# Side-chain swaps in a minibinder against 2'-deoxynucleoside 5'-phosphate N-hydrolase 1

The surface this minibinder covered on 2'-deoxynucleoside 5'-phosphate N-hydrolase 1 was mostly helical. Glycines lay among leucine and isoleucine side chains, bordered by serines, an asparagine and lysines.

Target sequence: MKIYVCHSSGFDFRKELYEPIRNSFLNTKHEFIFPHEKSNEVFNSKEVIPTCDLVIAEISYPSTGLGIELGWANKDKKRIVLIYRKGSKVSRSLRIVSNDFTEYSNEKDLIKKLESALK

Starting binder, 67 residues: SEEDFDEDDIADIMEEDGYEELEEKYPDSPAFQKIKEIFEKLKKEAEENGDVDEEFLFFIAFGEAAQ

The two are predicted to dock like this:
Amino acid sequence: MKIYVCHSSGFDFRKELYEPIRNSFLNTKHEFIFPHEKSNEVFNSKEVIPTCDLVIAEISYPSTGLGIELGWANKDKKRIVLIYRKGSKVSRSLRIVSNDFTEYSNEKDLIKKLESALK
Amino acid sequence: SEEDFDEDDIADIMEEDGYEELEEKYPDSPAFQKIKEIFEKLKKEAEENGDVDEEFLFFIAFGEAAQ
């Protein structure tokens, strides 16, 4: 699958999200699009999201940009997988864009949960 | 276009001043009215679940209102 990954800038997303996925077997099975893997430059997610089969949203840290991207993905009727770190305060009102809430506790568990969710 | 200009202002005001300021500044803006219609529906549904993040829901509605 071609999978867009959206998230806020409020955590070390390269270390905590991008690297674990790139270093896993999931990287051999799917084409992951990471908006800020190599730079912090503006990414054209509005044009990229329609080309993807699925959107993963890390929702532990809400932001303006994350909200807008979820709105674009939902308008385009994309399948959305909502992932969040155990112990984070997650708004259940996000079920308006997806019923798929997937909790993870660490990087190893993140990969296990994504393997199950992406089946 | 004037709609594109209104949208940029709407996002800035929401981040800095909040929803009530938007209602005062842009009551008749077509761009704001589109966003408001979606936002009020999402907020009503979210209130039934007892958990409302109004700013986050607003920006989801902002994204959905885009073409």

All structures and binding outcomes here were computed, and none was measured. Each mutant was made from, and compared with, the best design at that point, called the parent.

## D51N/D53E

The D51N/D53E mutant left computed binding about level, and the parent was kept. In a binder loop, Asp51 had rested against target Ser91 and hydrogen-bonded to the backbone of target Arg92. Asn51 only grazed target Ser91 and Ser93, while the binder's longer Glu53 settled against Ser91. The gain may have offset the loss.

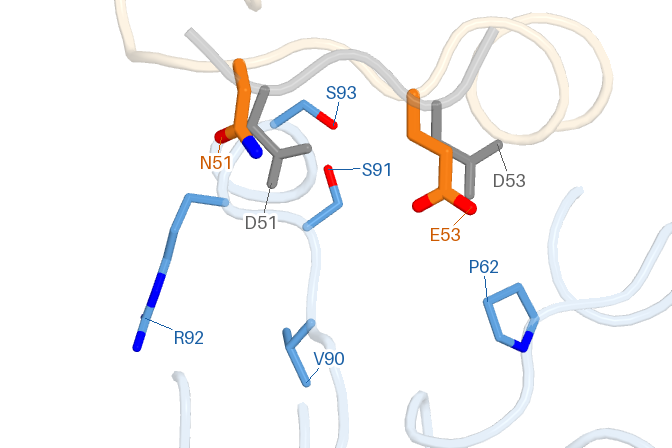
D51N/D53E near target Ser91, Arg92 and Ser93, with old side chains gray, new ones orange and target residues blue. Only one of the repeated predictions is pictured each time, with dashes for its possible hydrogen bonds; the description keeps to bonds found in a majority of the models.

## L42I/A46T/I60Y

With L42I/A46T/I60Y, the modelled interaction got weaker. In binder helix 4, Ile60 had touched target Gly67, whereas Tyr60 spread across target Leu70, Gly71, Asn74, Ile96 and Val97, hydrogen-bonding to Asn74. However, binder Glu64 lost its own bond to Asn74, and the helix 3 swaps at 42 and 46 loosened contact with target Ile96 and Ser93. A wider footprint at one position apparently did not repay the disturbance around it.

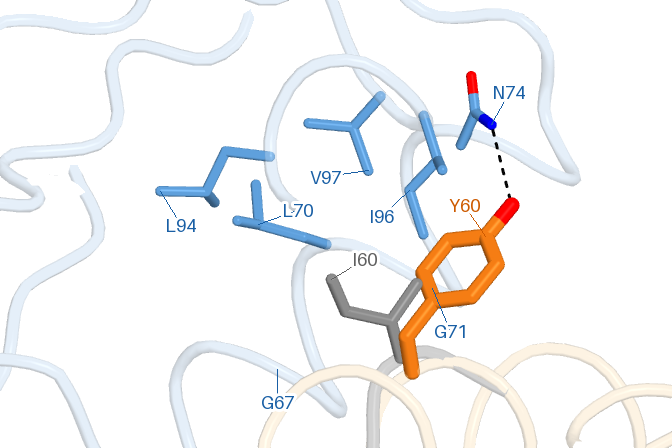
I60Y among target Leu70, Gly71, Asn74, Ile96 and Val97.

## F59L/I60M

Computed binding went down sharply for F59L/I60M. In the parent's helix 4, Phe59 had covered target Thr64, Gly67 and Ile68, with its neighbour Ile60 also on Gly67. The mutant could not be placed reliably on the target, leaving no new contacts to interpret. Glycine exposes a flat patch of backbone, which the original pair may have fitted better.

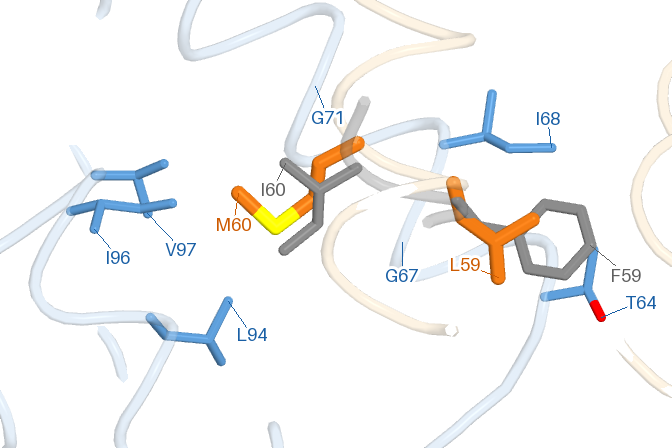
F59L/I60M near target Thr64, Gly67, Ile68 and Gly71.

## D53V/F62L/G63A

D53V/F62L/G63A was expected to reduce affinity greatly, and it too gave no dependable bound arrangement. In binder helix 4, Phe62 had leaned on target Ile68, and Gly63 had skimmed target Ile68, Gly71 and Trp72. An added methyl at 63 might have crowded the helices, but that could not be separated from losing the ring at 62 or the loop aspartate at 53.

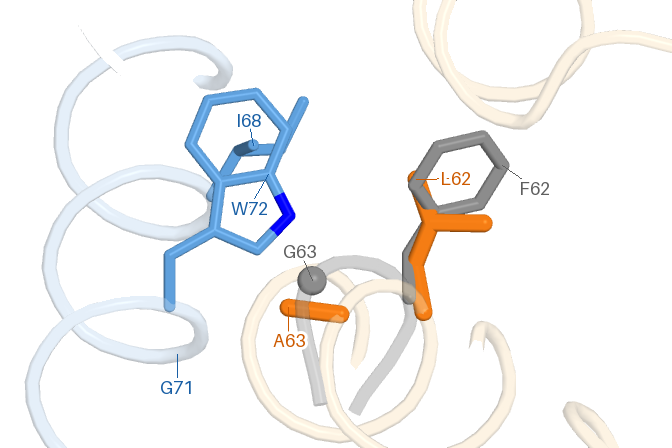
F62L/G63A opposite target Ile68, Gly71 and Trp72.

## D28N/F56M

The modelled interaction got stronger with D28N/F56M, which became the parent. In binder helix 4, Met56 retained the phenylalanine's contacts with target Pro62, Leu66 and Gly67, though not Leu70 or Leu94. Binder Ile60 now reached target Ile96, and binder Glu64 reached target Lys75. Flexible methionine may have let the helix settle more closely. Binder loop position 28 had no lasting target contact either way, making F56M the likelier, though unproven, cause.

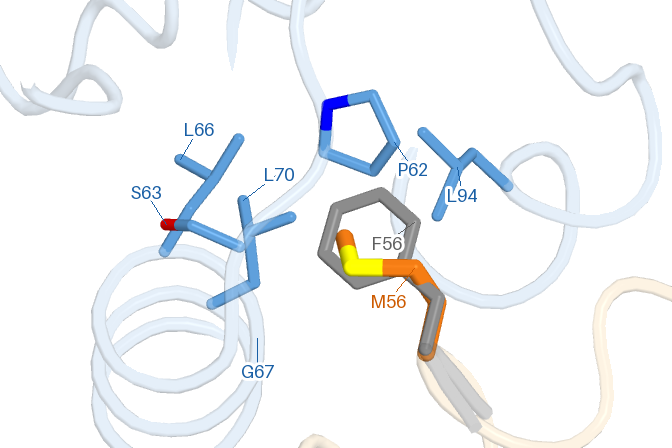
F56M beside target Pro62, Leu66, Gly67, Leu70 and Leu94.

## D8E/L42N/A66L

Computed binding went up with D8E/L42N/A66L, and all three swaps were carried forward. Asn42 in binder helix 3 lay against target Ile96, as leucine had. The binder's new Leu66, in helix 4, brushed target Lys46, while its Glu8, in helix 1, stayed off the interface. Elsewhere, binder Asp51, Ile60 and Glu64 gained packing against target Ser91, Leu70 and Asn74, respectively. That suggested better overall seating, with no single swap clearly responsible.

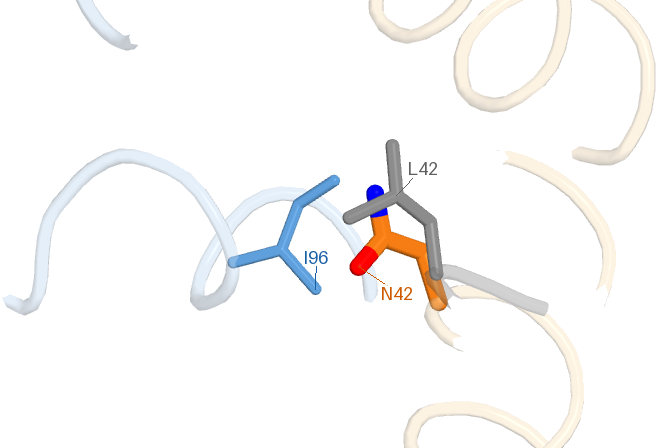
L42N next to target Ile96.

## M56W/Q67E

M56W/Q67E made little difference to predicted affinity and was not kept. Binder Met56 in this parent touched target Pro62, Leu66, Gly67 and Leu94, and tryptophan added target Ile59 and Leu70. At the binder's C-terminus, Gln67 had lain on target Trp72 and Lys75. Glu67 instead formed a salt bridge with Lys75 and a backbone hydrogen bond to target Lys46. Position 56 seemed to have room for a large ring, although the added contacts brought no net benefit.

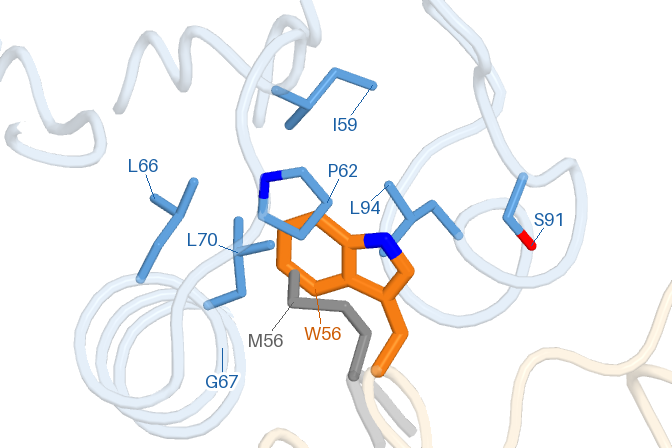
M56W among target Ile59, Pro62, Leu66, Leu70 and Leu94.

## D53E/E64R

D53E/E64R weakened the modelled interaction. Arg64 in binder helix 4 kept the glutamate's contacts with target Gly71, Asn74 and Lys75, including the Asn74 hydrogen bond. Binder Glu53 kept a backbone bond to target Ser93 and added contact with Ser91. The contacts therefore did not explain the drop. Placing a positive charge beside target Lys75 was a plausible cause, especially as D53E had appeared in a neutral mutant earlier.

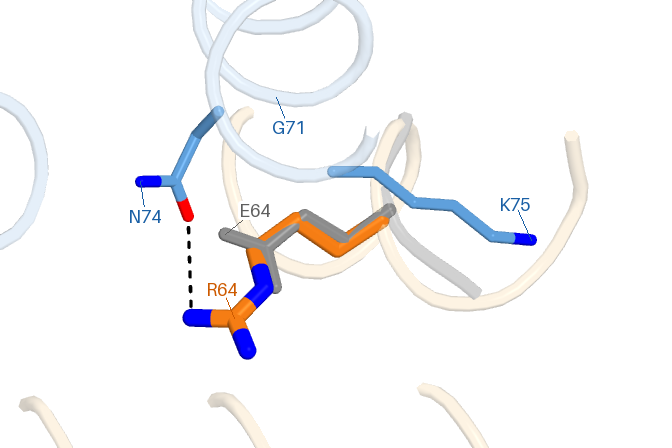
E64R facing target Gly71, Asn74 and Lys75.

## I13S/E16K/Q67N

For I13S/E16K/Q67N, computed binding went down. Binder Asn67 touched target Trp72 and Lys75 as glutamine had, and helix 1 positions 13 and 16 had no stable target contact before or after. Nearby binder Glu15, however, lost its packing against target Thr64. The helix 1 swaps may have acted indirectly, by changing how that helix sat.

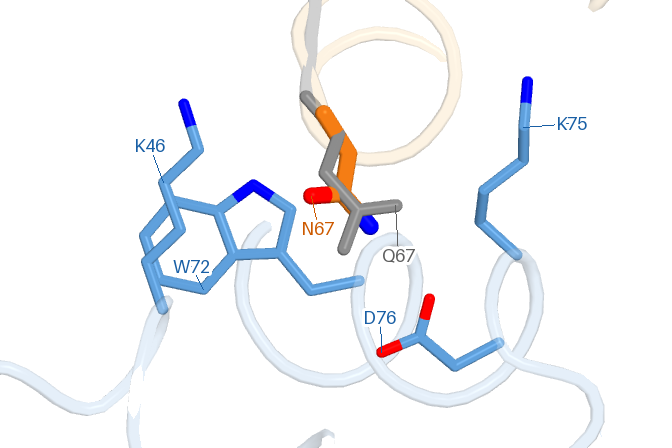
Q67N near target Lys46, Trp72, Lys75 and Asp76.

## D51S/V52Y/D53S

A large loss of affinity was predicted for D51S/V52Y/D53S. In the binder loop, Ser51 gave up the aspartate's hold on target Ser91 and the Arg92 backbone. Binder Tyr52 remained as marginal as valine, and the backbone bond from position 53 moved from target Ser93 to Ser91. Binder Met56 also lost target Leu94. Serine may have been too short to keep the loop in register.

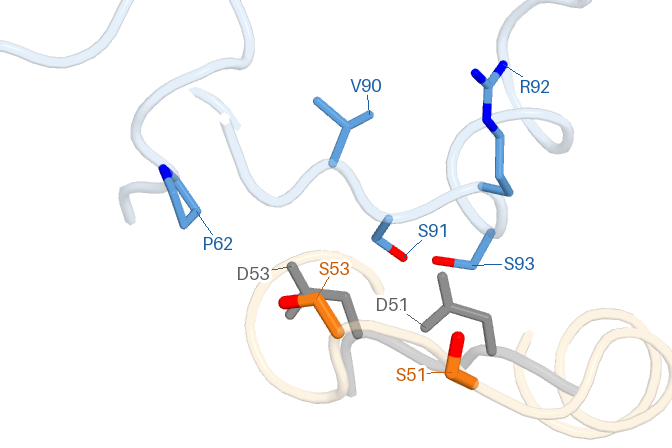
D51S/D53S alongside target Ser91, Arg92 and Ser93.

## M56G/E64S

The modelled interaction was weaker after M56G/E64S. Binder Gly56 held none of methionine's contacts with target Pro62, Leu66, Gly67 and Leu94. Binder Ser64 hydrogen-bonded to the backbone of target Gly71 but fell short of Asn74 and Lys75, and binder Ala46 and Ile60 lost contacts too. Both swaps removed packing, and glycine may also have loosened helix 4.

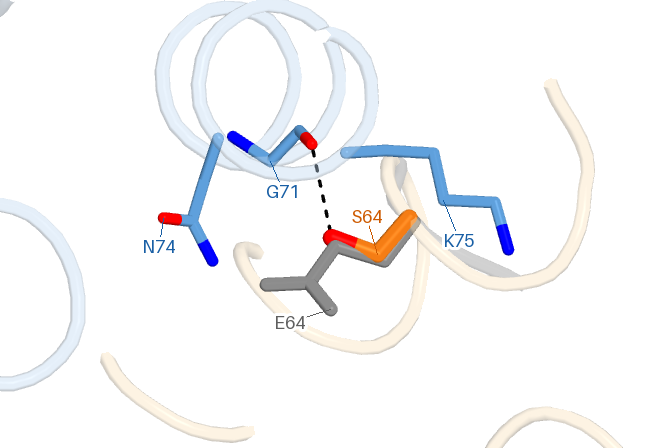
E64S beside target Gly71, Asn74 and Lys75.

## V52H/F59T

V52H/F59T sent computed binding far down. Binder Thr59 still met target Thr64 and Gly67 but no longer reached Ile68, while binder His52 stayed peripheral. Binder Glu15 lost its hydrogen bond to target Thr64, Met56 lost target Leu66, and the loop contacts rearranged. A small, branched, polar side chain was probably a poor substitute for the broad phenyl ring.

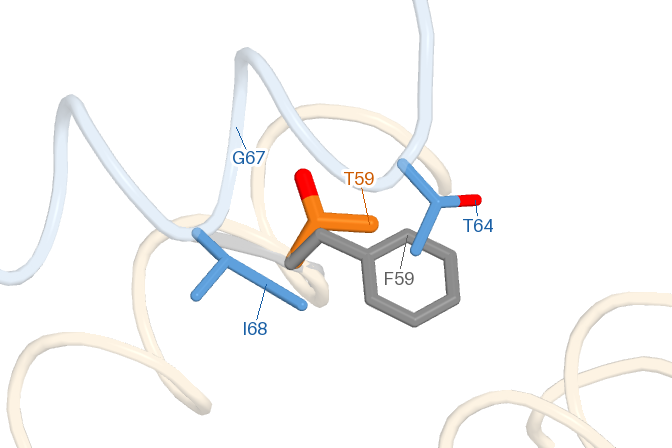
F59T over target Thr64, Gly67 and Ile68.

## D53T/F59Y

The modelled interaction got much weaker with D53T/F59Y. Binder Tyr59 also kept target Thr64 and Gly67 while losing Ile68. Binder Thr53 bonded to target Ser91 in place of the backbone link to Ser93. Binder Asp51 lost its bond to target Arg92, and Glu15 its packing on target Thr64. The added hydroxyl may have fitted badly, though the disturbed loop could also have accounted for the loss.

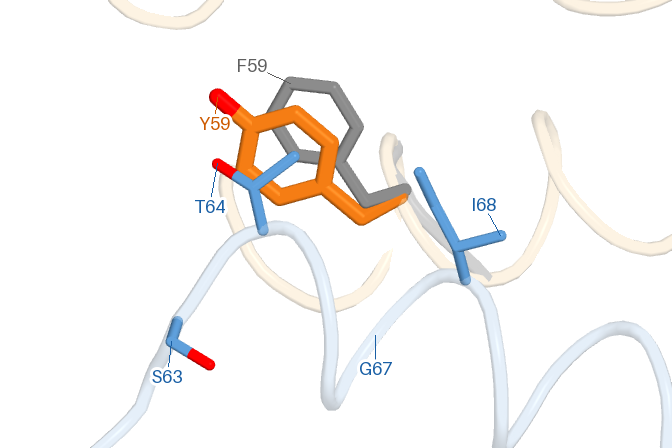
F59Y near target Ser63, Thr64, Gly67 and Ile68.

## D6V/A11I

D6V/A11I was expected to enhance affinity and became the parent. Both swaps lay in binder helix 1, where neither original residue had steadily touched the target. Val6 still did not, while Ile11 just reached target Thr64 and Ile68. It may have extended the nonpolar cover beside binder Phe59, but such light contact explained little.

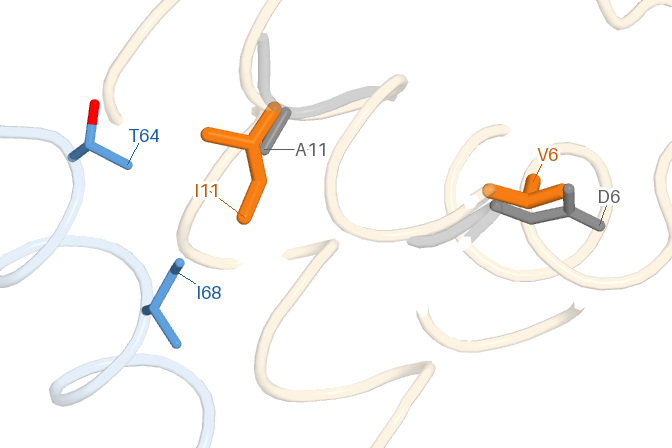
D6V/A11I shown with target Thr64 and Ile68.

## D51W/F59M

Computed binding dropped steeply with D51W/F59M. Binder Trp51 spread over target Arg92, Ser93, Arg95 and Ile96 and made a backbone bond to Ser93, but lacked aspartate's hydrogen bonds to Ser91 and Arg92. Binder Met59 touched the same residues as phenylalanine had. Meanwhile, binder Met56 lost target Pro62 and Leu66, and Ala46 lost target Ser93. The bulky indole may have displaced its neighbours, and methionine may have covered the flat patch less well.

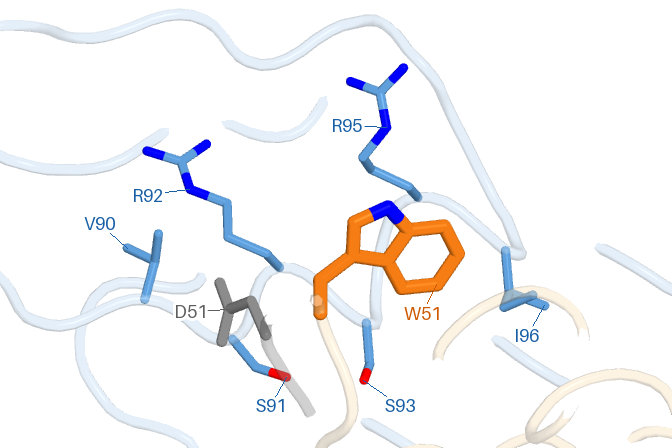
D51W beside target Ser91, Arg92, Ser93, Arg95 and Ile96.

## N42Y/D51E/E64L

N42Y/D51E/E64L was expected to reduce affinity severely. Binder Tyr42 stayed on target Ile96, but Glu51 lost the hydrogen bonds to target Ser91 and Arg92, and binder Asp53 lost its link to target Ser93. Binder Leu64 kept glutamate's packing without the bond to target Asn74. The lost polar contacts suggested that charge alone was insufficient at 51, and shape alone at 64, although neither swap was isolated.

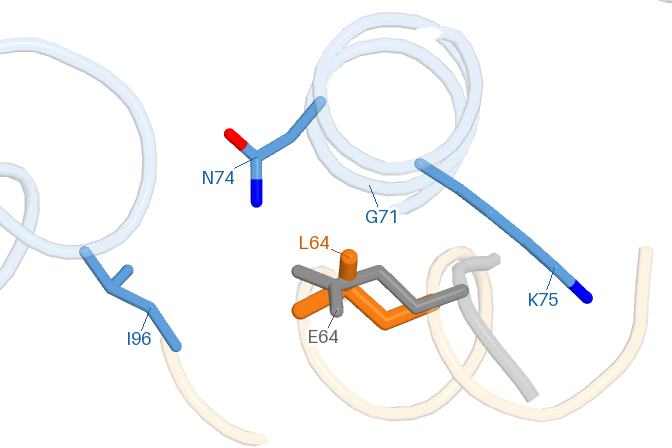
E64L near target Gly71, Asn74, Lys75 and Ile96.

## The resulting design

The best design carried D6V/D8E/A11I/D28N/L42N/F56M/A66L, and its modelled interaction was far stronger than that of the starting binder.

Final sequence: SEEDFVEEDIIDIMEEDGYEELEEKYPNSPAFQKIKEIFEKNKKEAEENGDVDEEMLFFIAFGEALQ

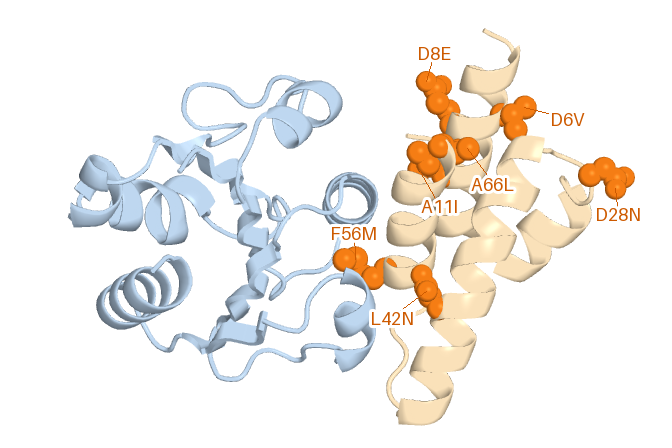
The whole final complex, with the target pale blue, the binder pale orange and side chains that differ from the start as orange spheres.

## What the predictions favored

Binder helix 4 carried most of the confidently predicted interface. The predictions favored phenylalanine at 59, over target Thr64, Gly67 and Ile68. Every mutant replacing it fared far worse, though each also contained another swap. Position 56 suited a substantial hydrophobic side chain near target Pro62 and Leu66, with methionine retained and tryptophan tolerated. Binder Leu57, Ile60 and Phe62 completed the nonpolar face, with tiny Gly63 close to the target helix.

Around that core, the predictions favored polar groups of suitable length: binder Asp51 at target Ser91 and the Arg92 backbone, Glu64 at target Asn74 and Lys75, and Glu15 at target Thr64. Binder Asn42, Ala46 and Asp53 supported the edge at target Ser93 and Ile96, while Gln67 lay on target Trp72 and Lys75.

Judging from these combined swaps, the binder changes to avoid were replacing Phe59, stripping the side chain from 56, giving up the acid at 64, and altering side-chain length at 51, where only the similarly sized asparagine was tolerated. Extra contacts from a bulky residue were not enough to raise computed binding when its neighbours lost theirs.